# Fitting a minibinder to spermidine N(1)-acetyltransferase

A tryptophan sits on a helix of spermidine N(1)-acetyltransferase, near strands and a loop rich in aspartate and arginine. This mix of aromatic and charged surface was the site for an 83-residue minibinder.

The target sequence: MNASSTPPIELNGQDFLLRRAQESDVEARLALGRDPEIYRMFGGDAFVTRPYTQADSEAWLRANSEHPAAWIIDRDGLIGEVRLDNIDRHDRRASFAIGILDRKLLGQGIGTAATKLVLGHAFGELALHRVSLRVLAFNERAIASYRKCGFSIEGREREAALVDGEWHDDIMMGILAHEFSAPKDKPQGK

The starting binder: RWIADSSDEELRRYAEEAGSLPFEDLRYVAQRIRALRAAGVDPELIEEFEQDFNSIVYWALLNGRYPRSNLERLMRRLAREAP

Folding the sequences together gives this model.
Amino acid sequence: MNASSTPPIELNGQDFLLRRAQESDVEARLALGRDPEIYRMFGGDAFVTRPYTQADSEAWLRANSEHPAAWIIDRDGLIGEVRLDNIDRHDRRASFAIGILDRKLLGQGIGTAATKLVLGHAFGELALHRVSLRVLAFNERAIASYRKCGFSIEGREREAALVDGEWHDDIMMGILAHEFSAPKDKPQGK
Amino acid sequence: RWIADSSDEELRRYAEEAGSLPFEDLRYVAQRIRALRAAGVDPELIEEFEQDFNSIVYWALLNGRYPRSNLERLMRRLAREAP
Repeated sequence: MNASSTPPIELNGQDFLLRRAQESDVEARLALGRDPEIYRMFGGDAFVTRPYTQADSEAWLRANSEHPAAWIIDRDGLIGEVRLDNIDRHDRRASFAIGILDRKLLGQGIGTAATKLVLGHAFGELALHRVSLRVLAFNERAIASYRKCGFSIEGREREAALVDGEWHDDIMMGILAHEFSAPKDKPQGK
Repeated sequence: RWIADSSDEELRRYAEEAGSLPFEDLRYVAQRIRALRAAGVDPELIEEFEQDFNSIVYWALLNGRYPRSNLERLMRRLAREAP
């Protein structure tokens, strides 16, 4: 069994799916473009935003489709992405990243639900010991979401990011396998 | 196409465009992956390193910034391996 070439298993949420990237996602991602508000939450300069091109979208598709643990968040189409980076099988850990790419869907709990689903996979099938992440200190929505998922703040890198000409802190968060409570199972609907 | 096979000139361009990935770190990672590959280290593990490096660089270019700690974790994983 070749684990590095095995596509990620689809993960089912209540009203969304975490699925593999597919060819049609290029056009969908391009249509979402590079939203300045969303871009800033990842550490980009909102007022110096380069256009999002076809080449960018194709690179994005390749990055997702070739990644061993990256998913598209699908709710009536592409709305975001989520992944486990740097899976270390020796230390049994990975880094976590998620992005809702449609500003109309920010703050609706989708990110929290998707995060919990990936954590269940990380601590279950992948048998990881811990998952960690970095988030800009001003991204209060993301920090609150991560706390709801069971992440704890583990540190602060002071003035580690220059965003829109201002220095901002990075917040480091982590969760251990024994701290995670899987999402409640839903009865099979008929 | 693996980022690990990029020239130093290409890696320097990635570092300048991304802003948060120092050229010297990108060069170290690329050189280390190539050295492990040449030494015949487990091909599945090498592919994992190559995929992670691609992911780091592509996300940094797409988002304009990438967590440096992810690059540092990859560097730690690479240093653990013996050629």

All structures and effects here came from computation, not from experiment. The binder met the target through its third and fourth helices and the loop between them. Each new design was made from, and compared with, the best one so far, called the working design.

## 1. E47D

E47D, in the binder's third helix, was predicted to be a neutral change. Glu47 only grazed the target's Ser4, and the shorter aspartate made no steady contact, so there was probably little to lose. The mutation was not kept.

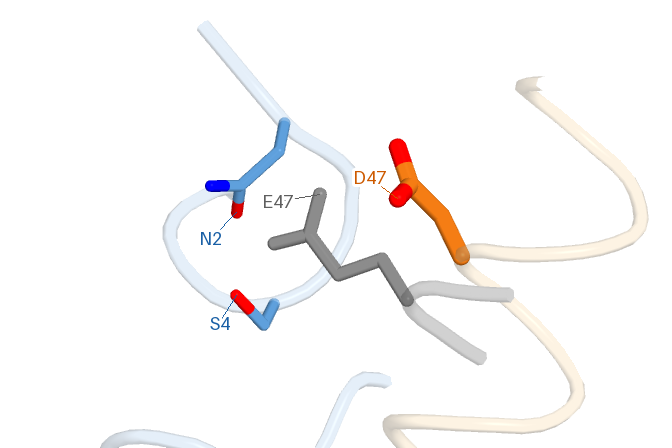
E47D near the target's Asn2 and Ser4, with the old side chain in gray, the new one in orange and target residues in blue. Here and below, any dashes link polar atoms that lie close in one sampled model; a bond that most other predictions lack is treated as absent in the text.

## 2. D52S

As long as D52S was included, the binder was expected to fall far short of the working design. Asp52, in the third helix, only brushed the target's Asn86, yet the serine version could not be placed reliably. So slight a contact does not explain the loss.

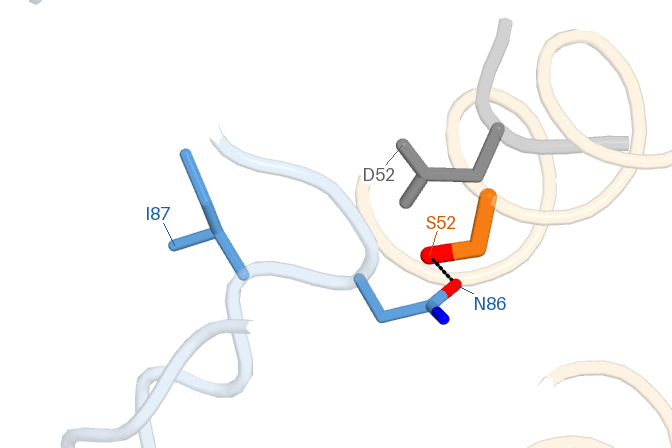
D52S beside the target's Asn86 and Ile87.

## 3. L62M and R77P

Once L62M and R77P were in the sequence, predicted affinity was much lower, and the binding mode became uncertain. Leu62 in the third helix had rested against the target's Asp56 and Trp60. Arg77 in the fourth had hydrogen-bonded to the target's Asn86 and touched Asp88. Proline tends to break helices, making it a suspect, but neither mutation was tested alone.

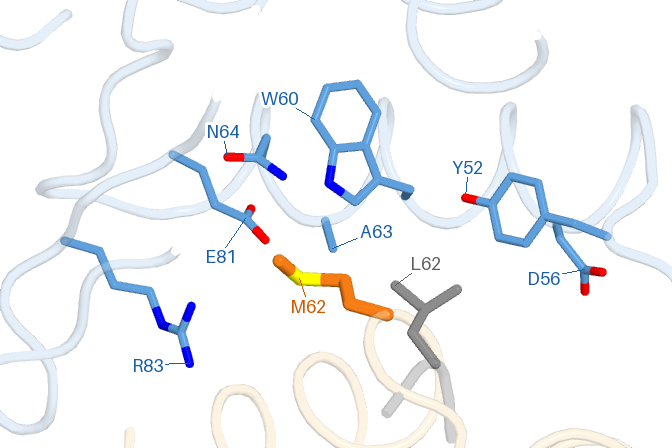
L62M among target residues including Asp56, Trp60 and Ala63.

## 4. S55R and P67G

S55R with P67G probably made a much worse binder, and modelling found no convincing arrangement for it. Ser55, in the third helix, had lightly touched the target's His67, Arg83 and Asp85, while Pro67 in the loop lay against the target's Arg134. Arginine may have been too bulky, or glycine may have loosened the loop.

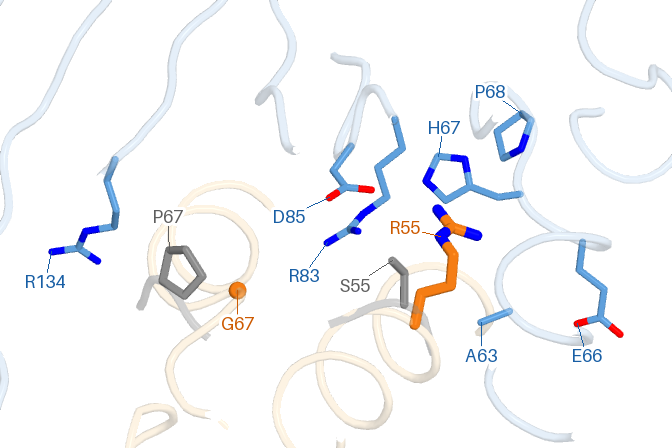
S55R and P67G with the target's His67, Arg83, Asp85 and Arg134.

## 5. E44R

With E44R included, the binder was predicted to track the working design closely. Glu44 in the third helix had leaned on the target's Asn2, whereas arginine skimmed Ala3 and Ser4. Elsewhere, the binder's Arg73 lost its salt bridge to the target's Asp91. Position 44 seemed to tolerate either charge, and the glutamate stayed.

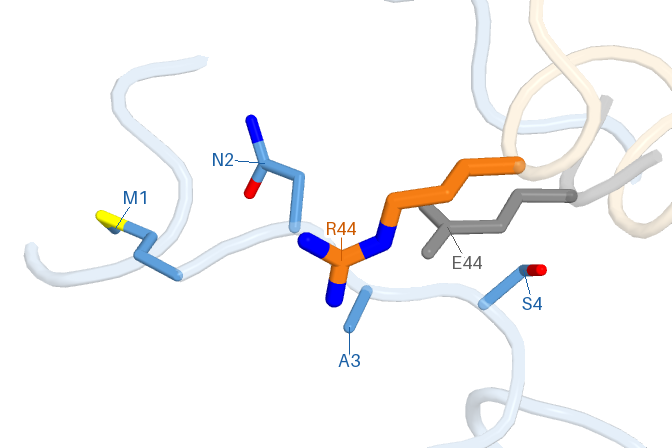
E44R beside the target's Met1, Asn2, Ala3 and Ser4.

## 6. W59Q and N70D

Once W59Q and N70D were in place, computed affinity was lower, with no dependable fit. Trp59 had spread its ring from the third helix across the target's Trp60, Ala63, Asn64, Glu81 and Arg83. Asn70 in the fourth helix had hydrogen-bonded to the target's Ser95 and, through its own backbone, to Asn86. Either losing the ring or adding a negative charge could have hurt.

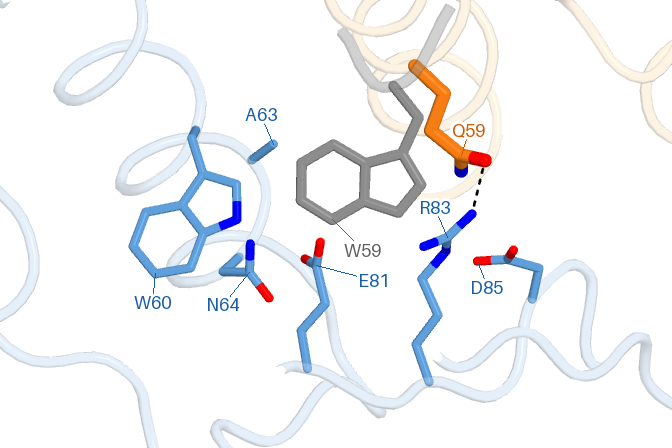
W59Q facing the target's Trp60, Ala63, Asn64, Glu81 and Arg83.

## 7. E48R and W59A

E48R plus W59A was modelled as a worse binder, and its placement was unclear. Glu48 in the third helix had formed a salt bridge with the target's Arg89, which an arginine would tend to repel. Alanine, meanwhile, offered little of Trp59's packing surface. Both are plausible causes.

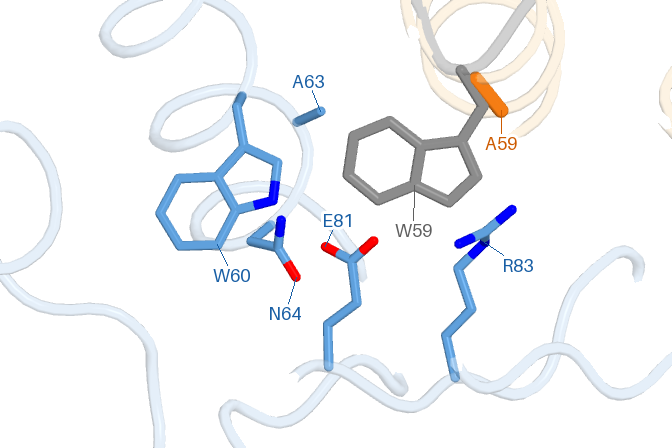
W59A, laid onto the working design's pose, with the target's Trp60, Ala63, Asn64, Glu81 and Arg83.

## 8. Y58I and S69L

With Y58I and S69L present, the binder was expected to stay level with the working design. Isoleucine, in the third helix, met the target's Ala63 as Tyr58 had. In the fourth, Ser69 had grazed the target's Met172, and leucine added only a faint touch on Arg134. Packing changed little, and neither mutation was kept.

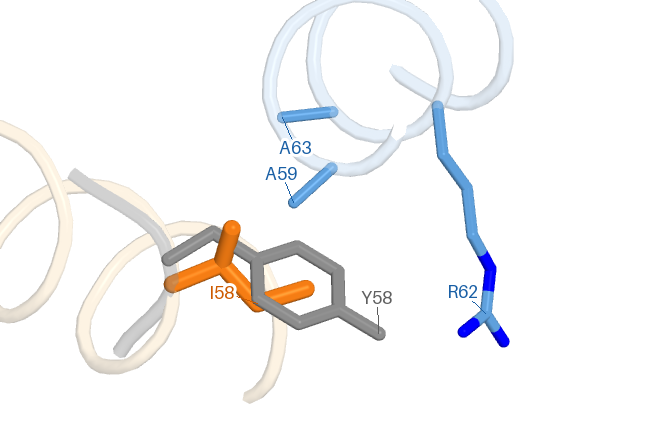
Y58I next to the target's Ala59, Arg62 and Ala63.

## 9. W59E and L74Q

Once W59E and L74Q went in, predicted affinity dropped sharply, and no reliable complex emerged. Glutamate replaced the binder's Trp59 ring with a negative charge near the target's Glu81. Leu74 hardly reached the target's Asn86, though a polar replacement might have unsettled the binder's fourth helix.

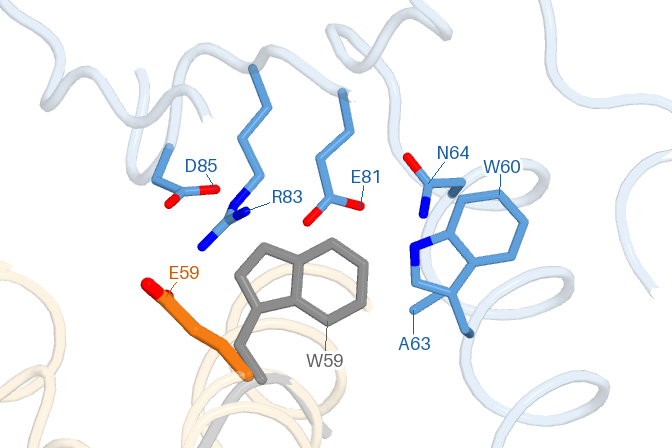
W59E, laid onto the working design's pose, with target residues including Trp60, Glu81 and Arg83.

## 10. E48K and S55M

E48K with S55M was predicted to bind far worse, without a clear position on the target. Lysine reversed the charge that had paired with the target's Arg89. Methionine, like arginine earlier, put a long side chain in place of the binder's small Ser55. Crowding is possible, but position 55 was never changed alone.

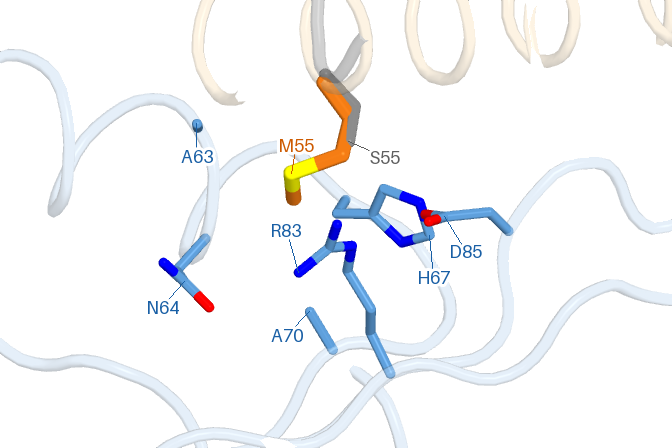
S55M among target residues including His67, Arg83 and Asp85.

## 11. R73Y

As long as R73Y was included, the binder was predicted to outbind the working design. Arg73, in the fourth helix, had made a salt bridge with the target's Asp91 but also pressed against the positively charged Arg93. Tyrosine lay against the target's Asn86, Asp88 and Arg93 and hydrogen-bonded to Asp88 and Asp91.

A neutral ring with a hydroxyl probably suited this patch of mixed charges, although the binder's Arg76 now sat near the target's Arg93. This became the working design.

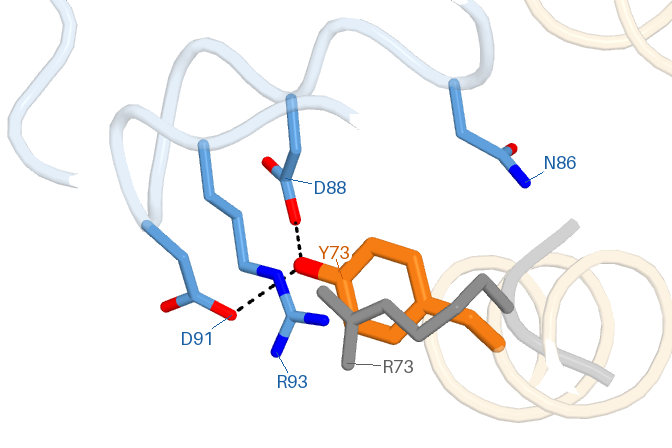
R73Y with the target's Asn86, Asp88, Asp91 and Arg93.

## 12. D52N and N63Q

Once D52N and N63Q were added, modelled affinity was higher. In the working design, Asp52 had hydrogen-bonded to the backbone of the target's Asn86. Asparagine instead nestled against Asn86 and bonded to the backbone of Ile87. At the end of the third helix, N63Q traded a backbone hydrogen bond to the target's Tyr39 for a glancing contact with Arg83.

An amide can donate hydrogen bonds as well as accept them, and it reaches farther than serine, which may explain the pattern at position 52. The credit cannot be divided, however. Both mutations were carried forward, even though the binder's Tyr66 and Tyr73 lost hydrogen bonds to the target's Asp85 and Asp91, respectively.

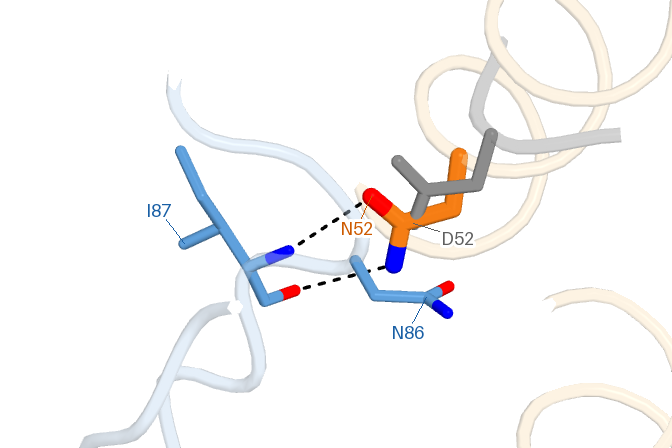
D52N beside the target's Asn86 and Ile87.

## 13. W59E and L62F

W59E with L62F was computed to be a far worse binder, with no trustworthy bound structure. The binder's Trp59 and Leu62 had both leaned on the target's Trp60, with Leu62 also touching the target's Ala59. A new ring at position 62 apparently could not make up for the one removed at 59.

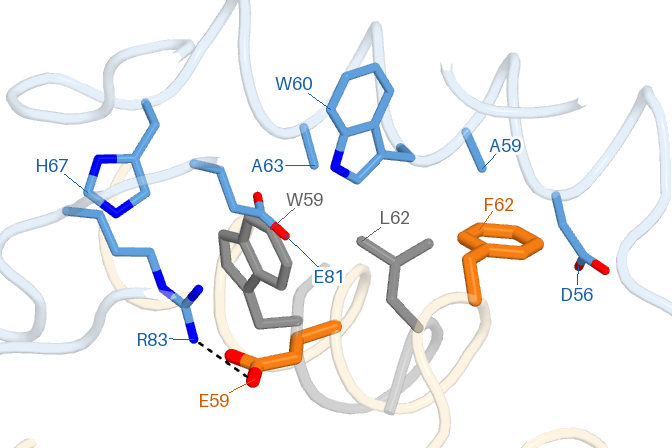
W59E and L62F with target residues including Ala59, Trp60, Glu81 and Arg83.

## 14. Q51N and Y58R

With Q51N and Y58R in the third helix, the binder was expected to outperform the working design. Asn51 kept glutamine's contact with the target's Pro68. Tyr58 had touched the target's Arg62, Ala63 and Glu66, hydrogen-bonding to the last. Arginine stayed against Ala63 and formed a salt bridge with Glu66.

That charge pairing is a plausible source of the gain, though it was not isolated. Elsewhere, the binder's Pro67 regained contact with the target's Arg134, and the binder's Arg77 bonded to the target's Ile87 backbone. Both mutations were kept.

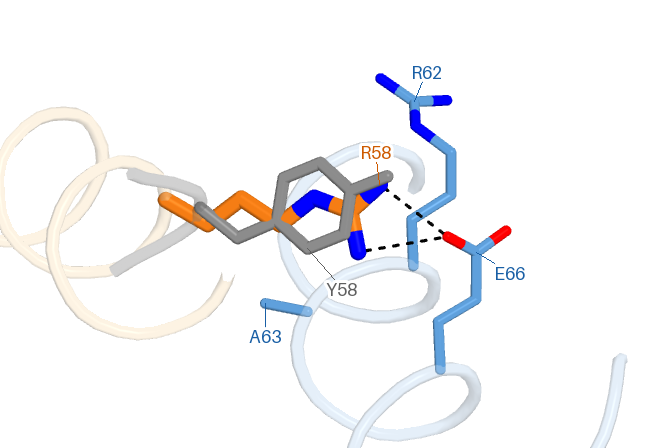
Y58R with the target's Arg62, Ala63 and Glu66.

## 15. E48K

Once E48K was in the sequence, predicted affinity was far lower, and the binder could not be placed with confidence. Glu48 had lain along the target's Ile87, Asp88 and Arg89, hydrogen-bonding to the Arg89 backbone. The nearby Asp88 might seem to invite lysine, but losing that bond and facing Arg89's positive charge probably mattered more.

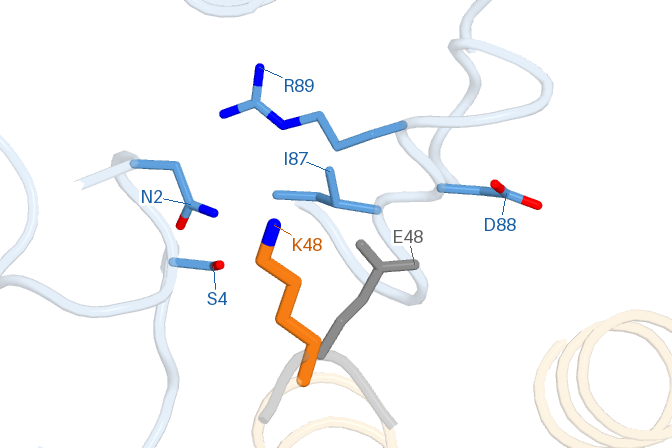
E48K with target residues including Ile87, Asp88 and Arg89.

## What this target wants

The best design was design 14, carrying Q51N, D52N, Y58R, N63Q and R73Y. It was predicted to bind far better than the start, with a confidently modelled interface.

Its sequence: RWIADSSDEELRRYAEEAGSLPFEDLRYVAQRIRALRAAGVDPELIEEFENNFNSIVRWALLQGRYPRSNLEYLMRRLAREAP

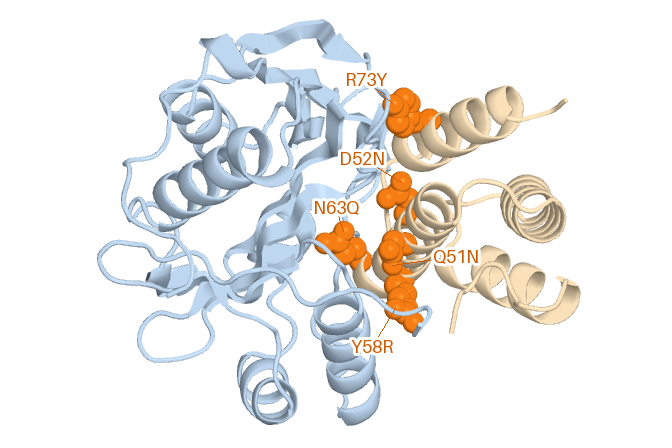
The final complex, with the target in pale blue, the binder in pale orange and side chains that differ from the start as orange spheres.

Against the target's Trp60 helix, the predictions favored a binder with tryptophan at 59 and leucine at 62, plus arginine at 58 to pair with the target's Glu66. Along the target's Asn86 to Arg89 loop, they favored side chains that both pack and hydrogen-bond: the binder's Glu48, Asn52, Tyr73 and Arg77. Of the mutations kept, only R73Y was shown to help alone.

The predictions argued against a positive charge at binder position 48 and serine at 52. Every design that replaced Trp59 or Leu62, enlarged Ser55, removed Pro67 or put proline at 77 also fared worse, though always with a second mutation present. Binder positions 44 and 47, near the start of the target chain, tolerated the changes tried.